# Editing a minibinder against a green plant procollagen-proline 4-dioxygenase

Target, procollagen-proline 4-dioxygenase: MVSKVRTSSGMFLWKAQDEIIAEIEARIATWTFLPIDNGENIQVLRYERGQQYEAHFDYFSDKYNLQYGGHRMATVLIYLSNVEKGGETVFPDSELSLSQPKDNTWSQCAKTGYAVKPKKGDALLFFSLHPNATTDTRSLHRSCPVIEGEKWSATRWIHVDNVLKEVF

Starting 85-residue minibinder: MTIRIEITDKDGNIFNITRDDDGEVTVEKTSGAEESEIVQLTIELLELLDEGDTEEVERKKKRLTELKIENPDKFLIRFRFDDDN

Folding the sequences together gives this model.
Amino acid sequence: MVSKVRTSSGMFLWKAQDEIIAEIEARIATWTFLPIDNGENIQVLRYERGQQYEAHFDYFSDKYNLQYGGHRMATVLIYLSNVEKGGETVFPDSELSLSQPKDNTWSQCAKTGYAVKPKKGDALLFFSLHPNATTDTRSLHRSCPVIEGEKWSATRWIHVDNVLKEVF
Amino acid sequence: MTIRIEITDKDGNIFNITRDDDGEVTVEKTSGAEESEIVQLTIELLELLDEGDTEEVERKKKRLTELKIENPDKFLIRFRFDDDN
Repeated sequence: MVSKVRTSSGMFLWKAQDEIIAEIEARIATWTFLPIDNGENIQVLRYERGQQYEAHFDYFSDKYNLQYGGHRMATVLIYLSNVEKGGETVFPDSELSLSQPKDNTWSQCAKTGYAVKPKKGDALLFFSLHPNATTDTRSLHRSCPVIEGEKWSATRWIHVDNVLKEVF
Repeated sequence: MTIRIEITDKDGNIFNITRDDDGEVTVEKTSGAEESEIVQLTIELLELLDEGDTEEVERKKKRLTELKIENPDKFLIRFRFDDDN
């Protein structure tokens, strides 16, 4: 299913559905130092040429997941492919954009904020909540249109557990 | 397996923290950059990776998470996913 906001296609991988997925989940927890059990099922997204994901927030974007561990506090975005041109992850409201030089290898979309080029095997970690569990508007992000090649990514959203347990 | 974590701080300084297969942790950073508590804790946790979930490790993980939440747009953490592993 493709929306006007996100034109990629996607699927979910069940937690520990096989040895490979379990290993990926364990590595994410090791790399991020975040609890393995707070993560959602991994979503794999494929972007064909011309496809994109417009700017959005990860918090409050999935009411179903609010029933399981509360709000998403962090996102781990794993790049499964190199993309020849386009497909950058961009944070339009990040203060880091002020210090990031860009040349002609970046798409025009990527010039609109702090950008990360997809490199196969890299993963990006970012947080979407302030310490008081309110939304951090600086976490606004998008996936730029793919200009050449295709983009494959895997996303694991990690929920705030200890903050929400205190609300109990 | 080699772990590479790249952290970009609020001033645009870049810290490349690498733990090699032998467990050696090295840091390459923007000249003159001052290591934040987040960078220091990341180094320490990588050095302690083989020690399991001691009370010291759990305290450091909790503190690191609190700091990352407080400064969420300052950290681009990059690590390599390898299909052979």

The site spanned a helix, strands and loops of the target. At the start, the binder's fourth strand lay along target Ala123 to Leu125, its two helices met target Phe33, and the loop before that strand reached target Glu95 and Arg138. All structures and binding outcomes came from predictions of the interface, not from measurement. Each step was made on, and compared with, the best design so far, called the reference.

## Step 1: T42L+F79I

T42L+F79I lowered predicted affinity, and the complex could not be modelled reliably. Binder Phe79 had rested against target Trp31 and Thr32, whereas binder Thr42 had only grazed target Phe33. Isoleucine branches close to the backbone and may have fitted poorly at position 79, although the edits were not separated.

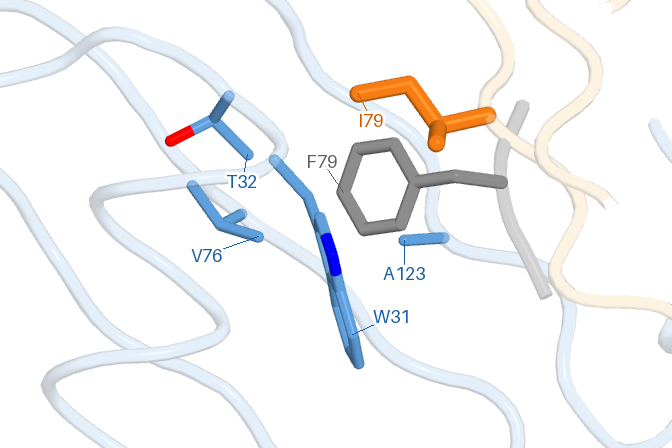
F79I beside target Trp31, Thr32 and Ala123, with the old side chain gray, the new one orange and target residues blue. Dashes in these pictures mark polar contacts in a single prediction; the discussion ignores those that don't recur across predictions.

## Step 2: I77L+R78K

I77L+R78K left predicted affinity essentially unchanged, and the reference stayed. Binder Leu77 still contacted target Leu125 and added a backbone hydrogen bond to it. Binder Lys78 lacked the arginine's salt bridge to target Asp122, and contacts with target Glu95 and Ile78 lapsed elsewhere. Gains and losses may have cancelled.

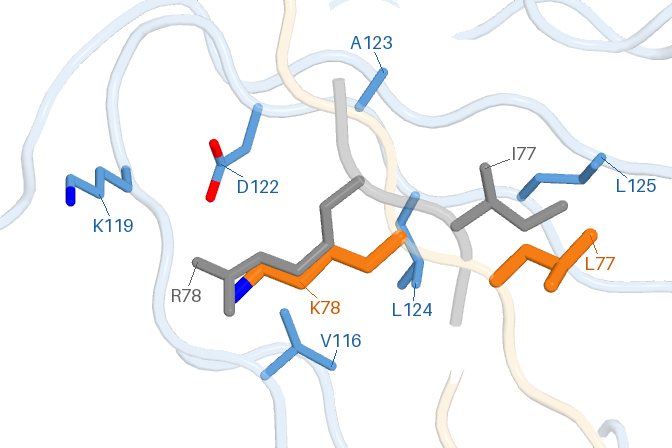
I77L+R78K beside target Val116, Asp122, Leu124 and Leu125.

## Step 3: I5R+L46R

I5R+L46R caused a large predicted loss, with no dependable binding geometry. Binder Leu46 had covered part of target Phe33, and binder Ile5 had lain at the fringe of target Trp31. Charged side chains probably suited neither these aromatic rings nor the binder's own hydrophobic packing.

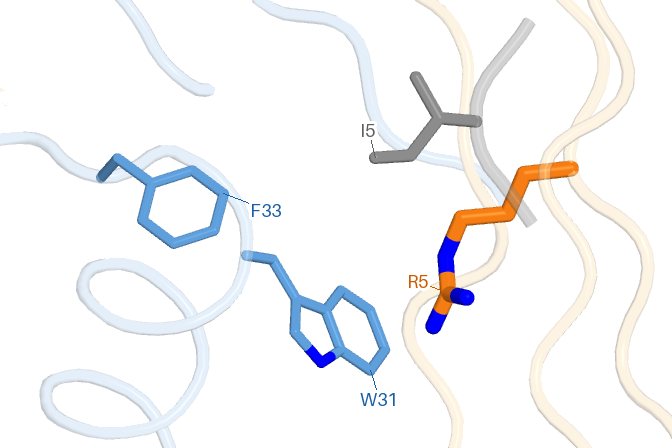
I5R near target Trp31 and Phe33.

## Step 4: M1K+L45R

M1K+L45R was strongly disfavored by the calculation. Binder Met1 had touched target Arg27 and Trp31, and binder Leu45 had leaned on target Phe33. The edited binder could not be placed with confidence. As in the previous step, a likely cost was putting charge where nonpolar surfaces had met.

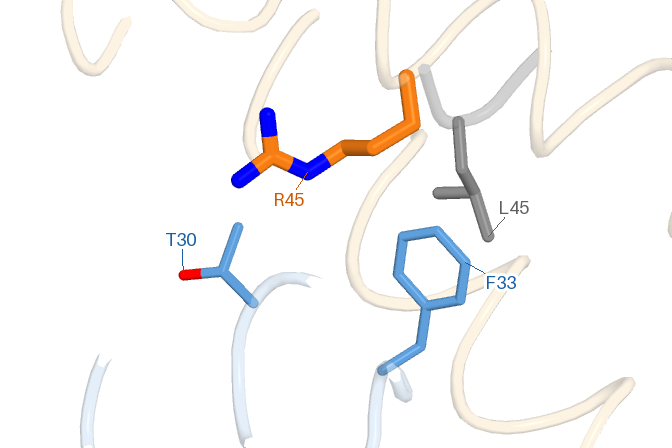
L45R near target Thr30 and Phe33.

## Step 5: D9W+L45Y

The D9W+L45Y design was predicted to bind far more weakly and yielded no trustworthy complex. Binder Asp9 had only skimmed target Leu96, while binder Leu45 had sat against target Phe33. Tyrosine may have been too bulky there, but an effect of the tryptophan could not be excluded.

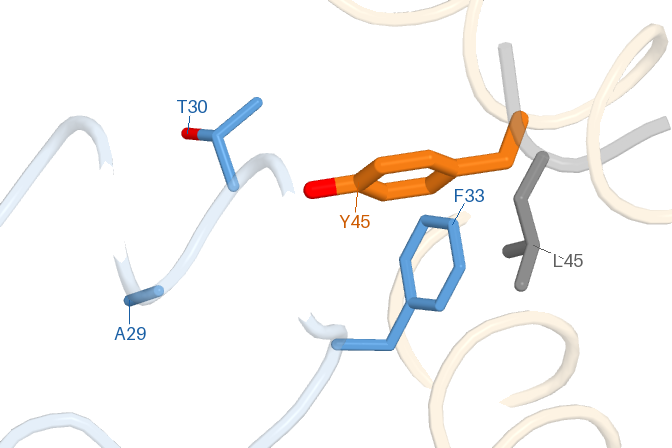
L45Y near target Ala29, Thr30 and Phe33.

## Step 6: L64F+E70M

L64F+E70M underperformed in silico. Both positions in the binder's second helix kept their partners, target Phe33 and Pro131 respectively, and binder Arg78 added contact with target Leu124. These contacts did not explain the decline.

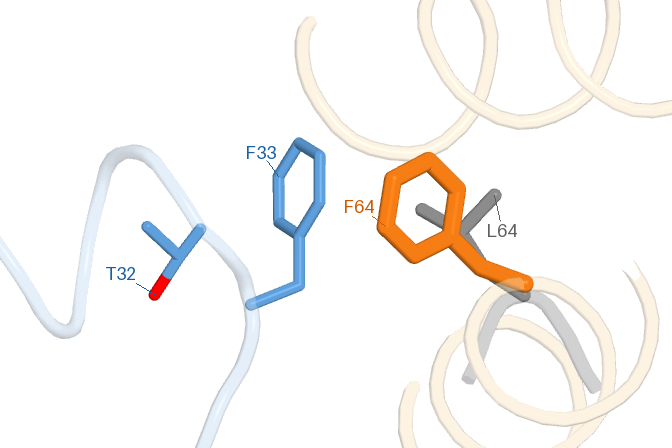
L64F beside target Thr32 and Phe33.

## Step 7: D73R+R78Y

Predicted affinity was much lower with D73R+R78Y, and the binder's placement became uncertain. The edits removed the charges behind two salt bridges, from binder Asp73 to target Arg138 and from binder Arg78 to target Asp122. An arginine at position 73 could also have crowded the loop and repelled target Arg138.

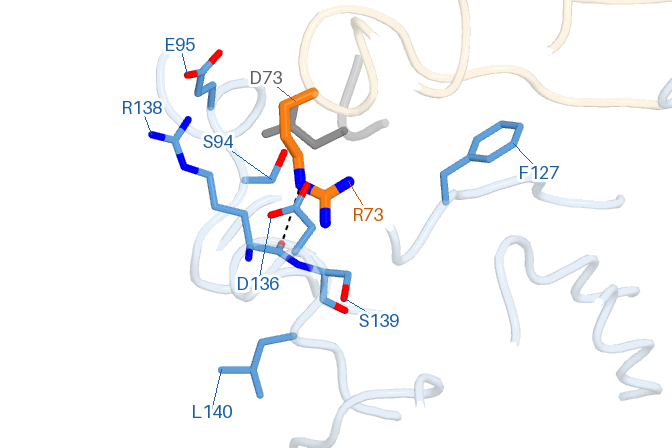
D73R near target Ser94, Glu95, Asp136 and Arg138.

## Step 8: L76M+F79L

L76M+F79L gave a predicted gain and became the reference. On the binder's fourth strand, Leu76 had contacted target Tyr114 and Leu124, whereas the flexible Met76 reached target Phe91, Leu96 and Tyr114. Binder Leu79 gave up target Thr32 but kept its contact with target Trp31 and its backbone hydrogen bond to target Ala123. Methionine's reach may have helped, though neither edit was tested alone.

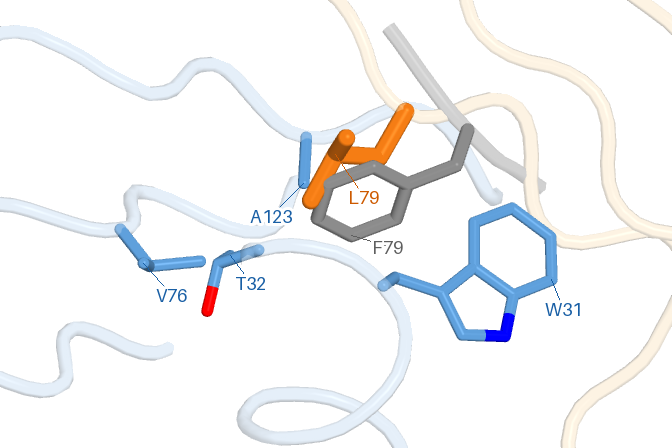
F79L beside target Trp31, Thr32, Val76 and Ala123.

## Step 9: L46F+M76Y

A large predicted loss followed L46F+M76Y. Binder Phe46 met target Phe33, as leucine had. Binder Tyr76, however, left target Phe91, Leu96 and Tyr114 for target Val116 and Leu124, and hydrogen-bonded to target Asp122. The rigid ring may not have fitted where methionine lay, and the larger residue at position 46 may have added strain.

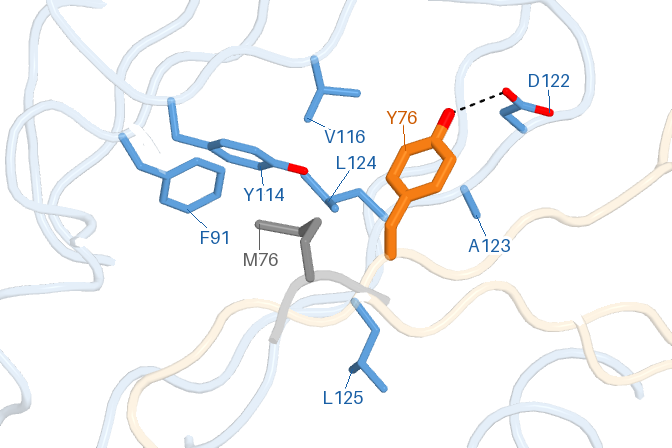
M76Y among target Phe91, Tyr114, Val116, Asp122 and Leu124.

## Step 10: I69M+D73G

The I69M+D73G design was predicted to bind more tightly, and both edits were carried forward. Binder Met69, near the end of the second helix, kept target Phe127 and Pro131 and added target Met73 and His130. Binder Gly73 gave up the aspartate's salt bridge to target Arg138, but removed a negative charge near target Glu95 and formed backbone hydrogen bonds with target Ser94 and Glu95.

Binder Glu70 took over the salt bridge, and binder Lys68 and Asn71 gained hydrogen bonds to the target backbone. Glycine's conformational freedom plausibly let the loop settle while methionine filled more surface.

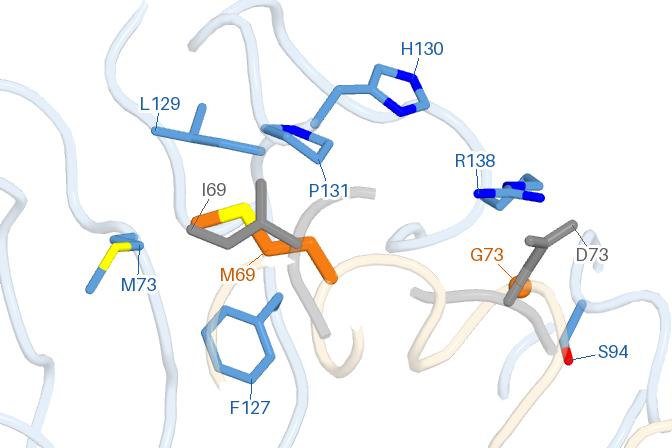
I69M+D73G among target Met73, Ser94, Phe127, His130, Pro131 and Arg138.

## Step 11: G12P+F75N

G12P+F75N underperformed by a wide margin in silico. Before and after, these binder positions only brushed target Ser99 and Leu96, respectively. Elsewhere, the new polar contacts of binder Lys68, Glu70 and Asn71 disappeared, although some packing was gained. A proline in one strand and the loss of a hydrophobic ring from another may have disturbed the binder's fold.

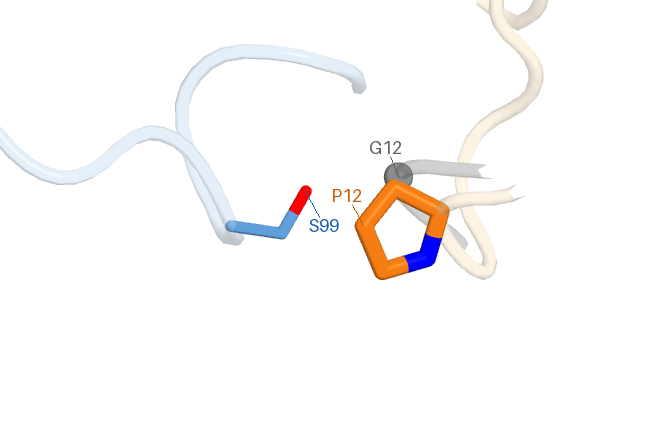
G12P near target Ser99.

## Step 12: E70A+R78K

E70A+R78K was disfavored by the calculation. Binder position 70 traded a salt bridge with target Arg138 for contact with target Pro131, and position 78 traded one with target Asp122 for target Val116 and Leu124. Hydrogen bonds from binder Lys68 and Asn71 also vanished. The added packing apparently did not repay the combined polar losses.

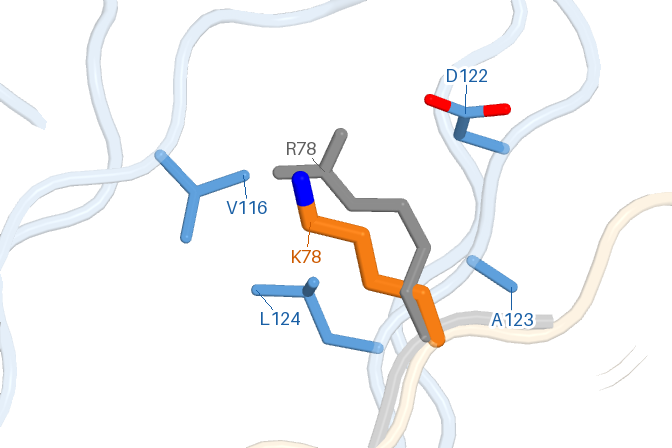
R78K beside target Val116, Asp122 and Leu124.

## Step 13: P72S+R80K

P72S+R80K outperformed the reference in silico and replaced it. Binder Pro72 had lain against target Phe91, Phe126 and Ser139, with a backbone hydrogen bond to target Ser94. Serine instead bonded through its hydroxyl to the backbone of target Phe127, and through its own backbone to target Arg138. Binder Lys80 lost the arginine's salt bridge to target Asp122.

Binder Met1, Met69 and Glu70 gained packing, while the polar contacts of binder Lys68, Glu70 and Asn71 lapsed, so those were evidently dispensable here. A better seated loop was one possible explanation.

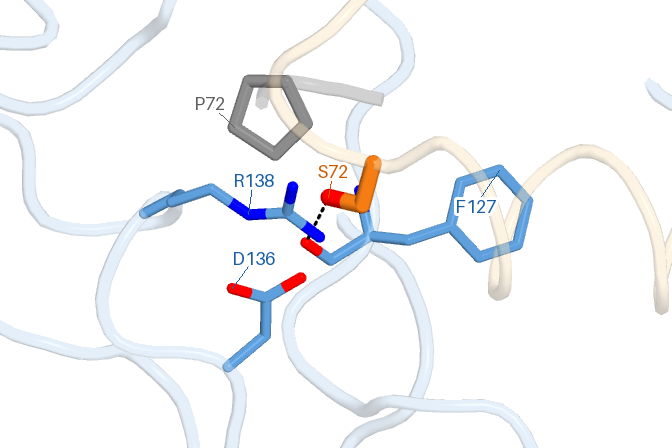
P72S beside target Phe127, Asp136 and Arg138, with the old binder laid onto the new pose.

## Step 14: T2I+K80R

With T2I+K80R, predicted affinity was lower. Binder position 2 remained at the margin of target Trp31, and binder Arg80 restored the salt bridge to target Asp122. The contacts offered no reason for the result, which showed that an extra salt bridge did not guarantee a predicted gain.

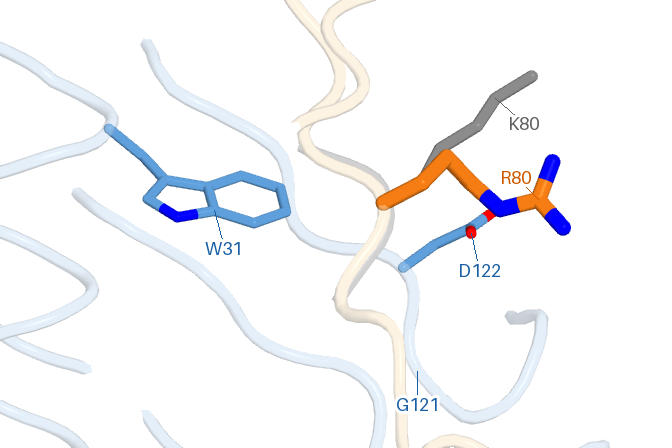
K80R near target Trp31, Gly121 and Asp122.

## Step 15: D9S+M69I

D9S+M69I produced a predicted loss. Binder Ile69 kept most of methionine's partners but no longer reached target Leu129. Binder position 9 stayed peripheral to target Leu96, and neighboring Lys10 gained a salt bridge to target Glu95. Isoleucine's shorter reach was a plausible cause, although D9S could have contributed.

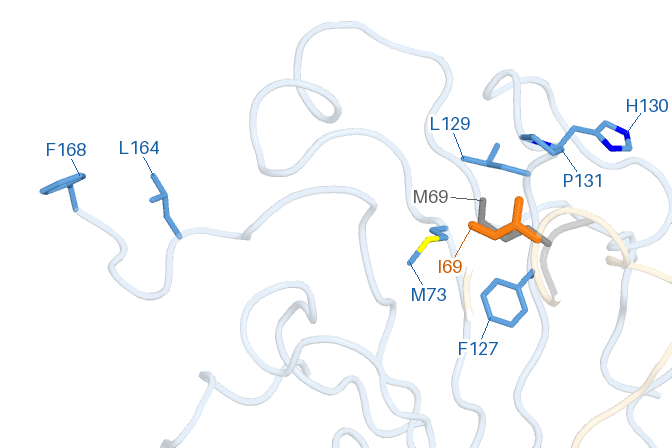
M69I among target Met73, Phe127, Leu129, His130 and Pro131.

## Step 16: M69I+G73S

The M69I+G73S design was predicted to bind more weakly. Binder Ile69 again fell short of target Leu129. Binder Ser73 made side-chain hydrogen bonds to target Glu95 and Arg138, but glycine's bond to target Ser94 was lost, as were those of binder Ser72. Even a small side chain may have unsettled this loop.

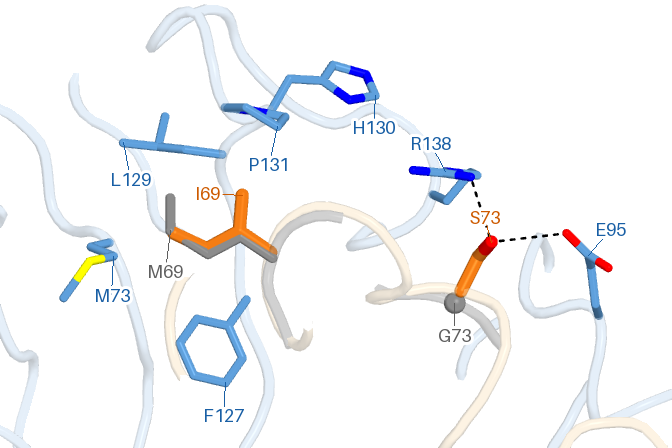
M69I+G73S among target Met73, Glu95, Phe127, Leu129 and Arg138.

## Step 17: L45F+G73Q

L45F+G73Q sharply reduced predicted affinity. Binder Gln73 kept glycine's backbone bonds and added contacts with target Phe91, Leu96 and Arg138, and binder Phe45 still met target Phe33. However, binder Met1, Leu46 and Thr65 lost target Trp31, Phe33 and Leu34, respectively. Extra bulk at either position may have shifted the binder away from that patch.

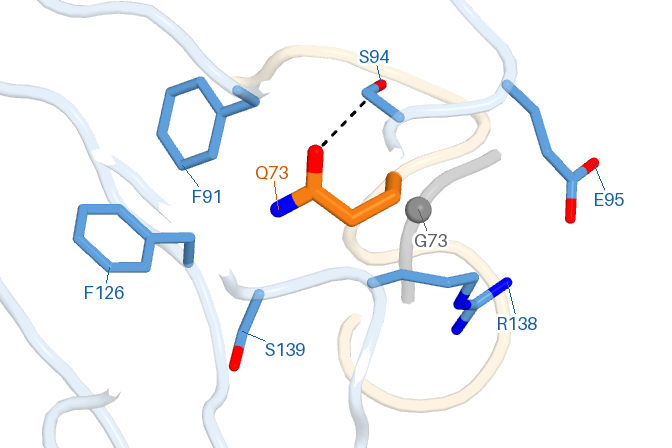
G73Q among target Phe91, Ser94, Glu95 and Arg138.

## Step 18: M69I+G73L

The calculation heavily disfavored M69I+G73L. Binder Ile69 once more missed target Leu129. Binder Leu73 pressed against target Phe91, Ser94, Arg138 and Ser139 but lost the backbone bond to target Glu95, and binder Ser72 lost its bond to target Arg138. This design differed from that of step 16 only at position 73, suggesting that leucine was more costly there than serine.

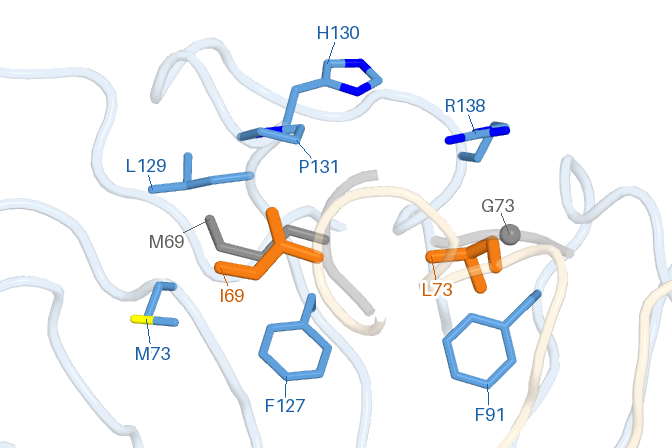
M69I+G73L among target Met73, Phe91, Phe127, Leu129 and Arg138.

## The final design: I69M+P72S+D73G+L76M+F79L+R80K

The best design overall arose in step 13 and included the edits of steps 8 and 10. Its predicted affinity was far higher than that of the starting design, and its interface was modelled with confidence.

Final sequence: MTIRIEITDKDGNIFNITRDDDGEVTVEKTSGAEESEIVQLTIELLELLDEGDTEEVERKKKRLTELKMENSGKFMIRLKFDDDN

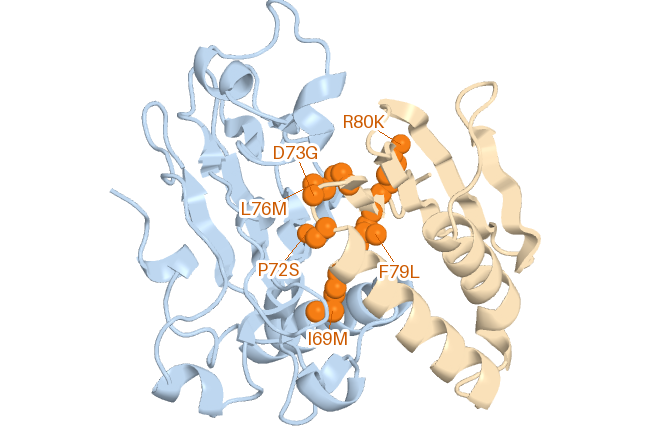
The whole final complex, with the target pale blue, the binder pale orange and side chains that differ from the start as orange spheres.

## What the predictions favored against this target

The predictions favored nonpolar cover for target Trp31, supplied by binder Met1, Ile3, Leu79 and Phe81, and for target Phe33, supplied by binder Leu45, Leu46 and Leu64. Every design that replaced one of those three helical leucines with arginine or an aromatic residue had lower predicted affinity.

The binder's fourth strand and the loop after it were anchored by backbone hydrogen bonds from Ile77, Leu79 and Phe81 to target Leu125, Ala123 and Gly121. Flexible, hydrophobic methionine was preferred at binder position 76, against target Phe91 and Tyr114, and at position 69, across target Met73, Phe127 and Leu129 to Pro131. The intervening binder loop fared best with small residues, Ser72 and Gly73, hydrogen-bonding to target Ser94, Glu95, Phe127 and Arg138.

Because edits came in pairs, most single-residue preferences remained inferences. Within that limit, the predictions argued against tyrosine at binder position 76, isoleucine at 69 or 79, bulk at 73, and edits likely to disrupt the binder's strands. They favored close nonpolar fit and backbone hydrogen bonding more consistently than added salt bridges.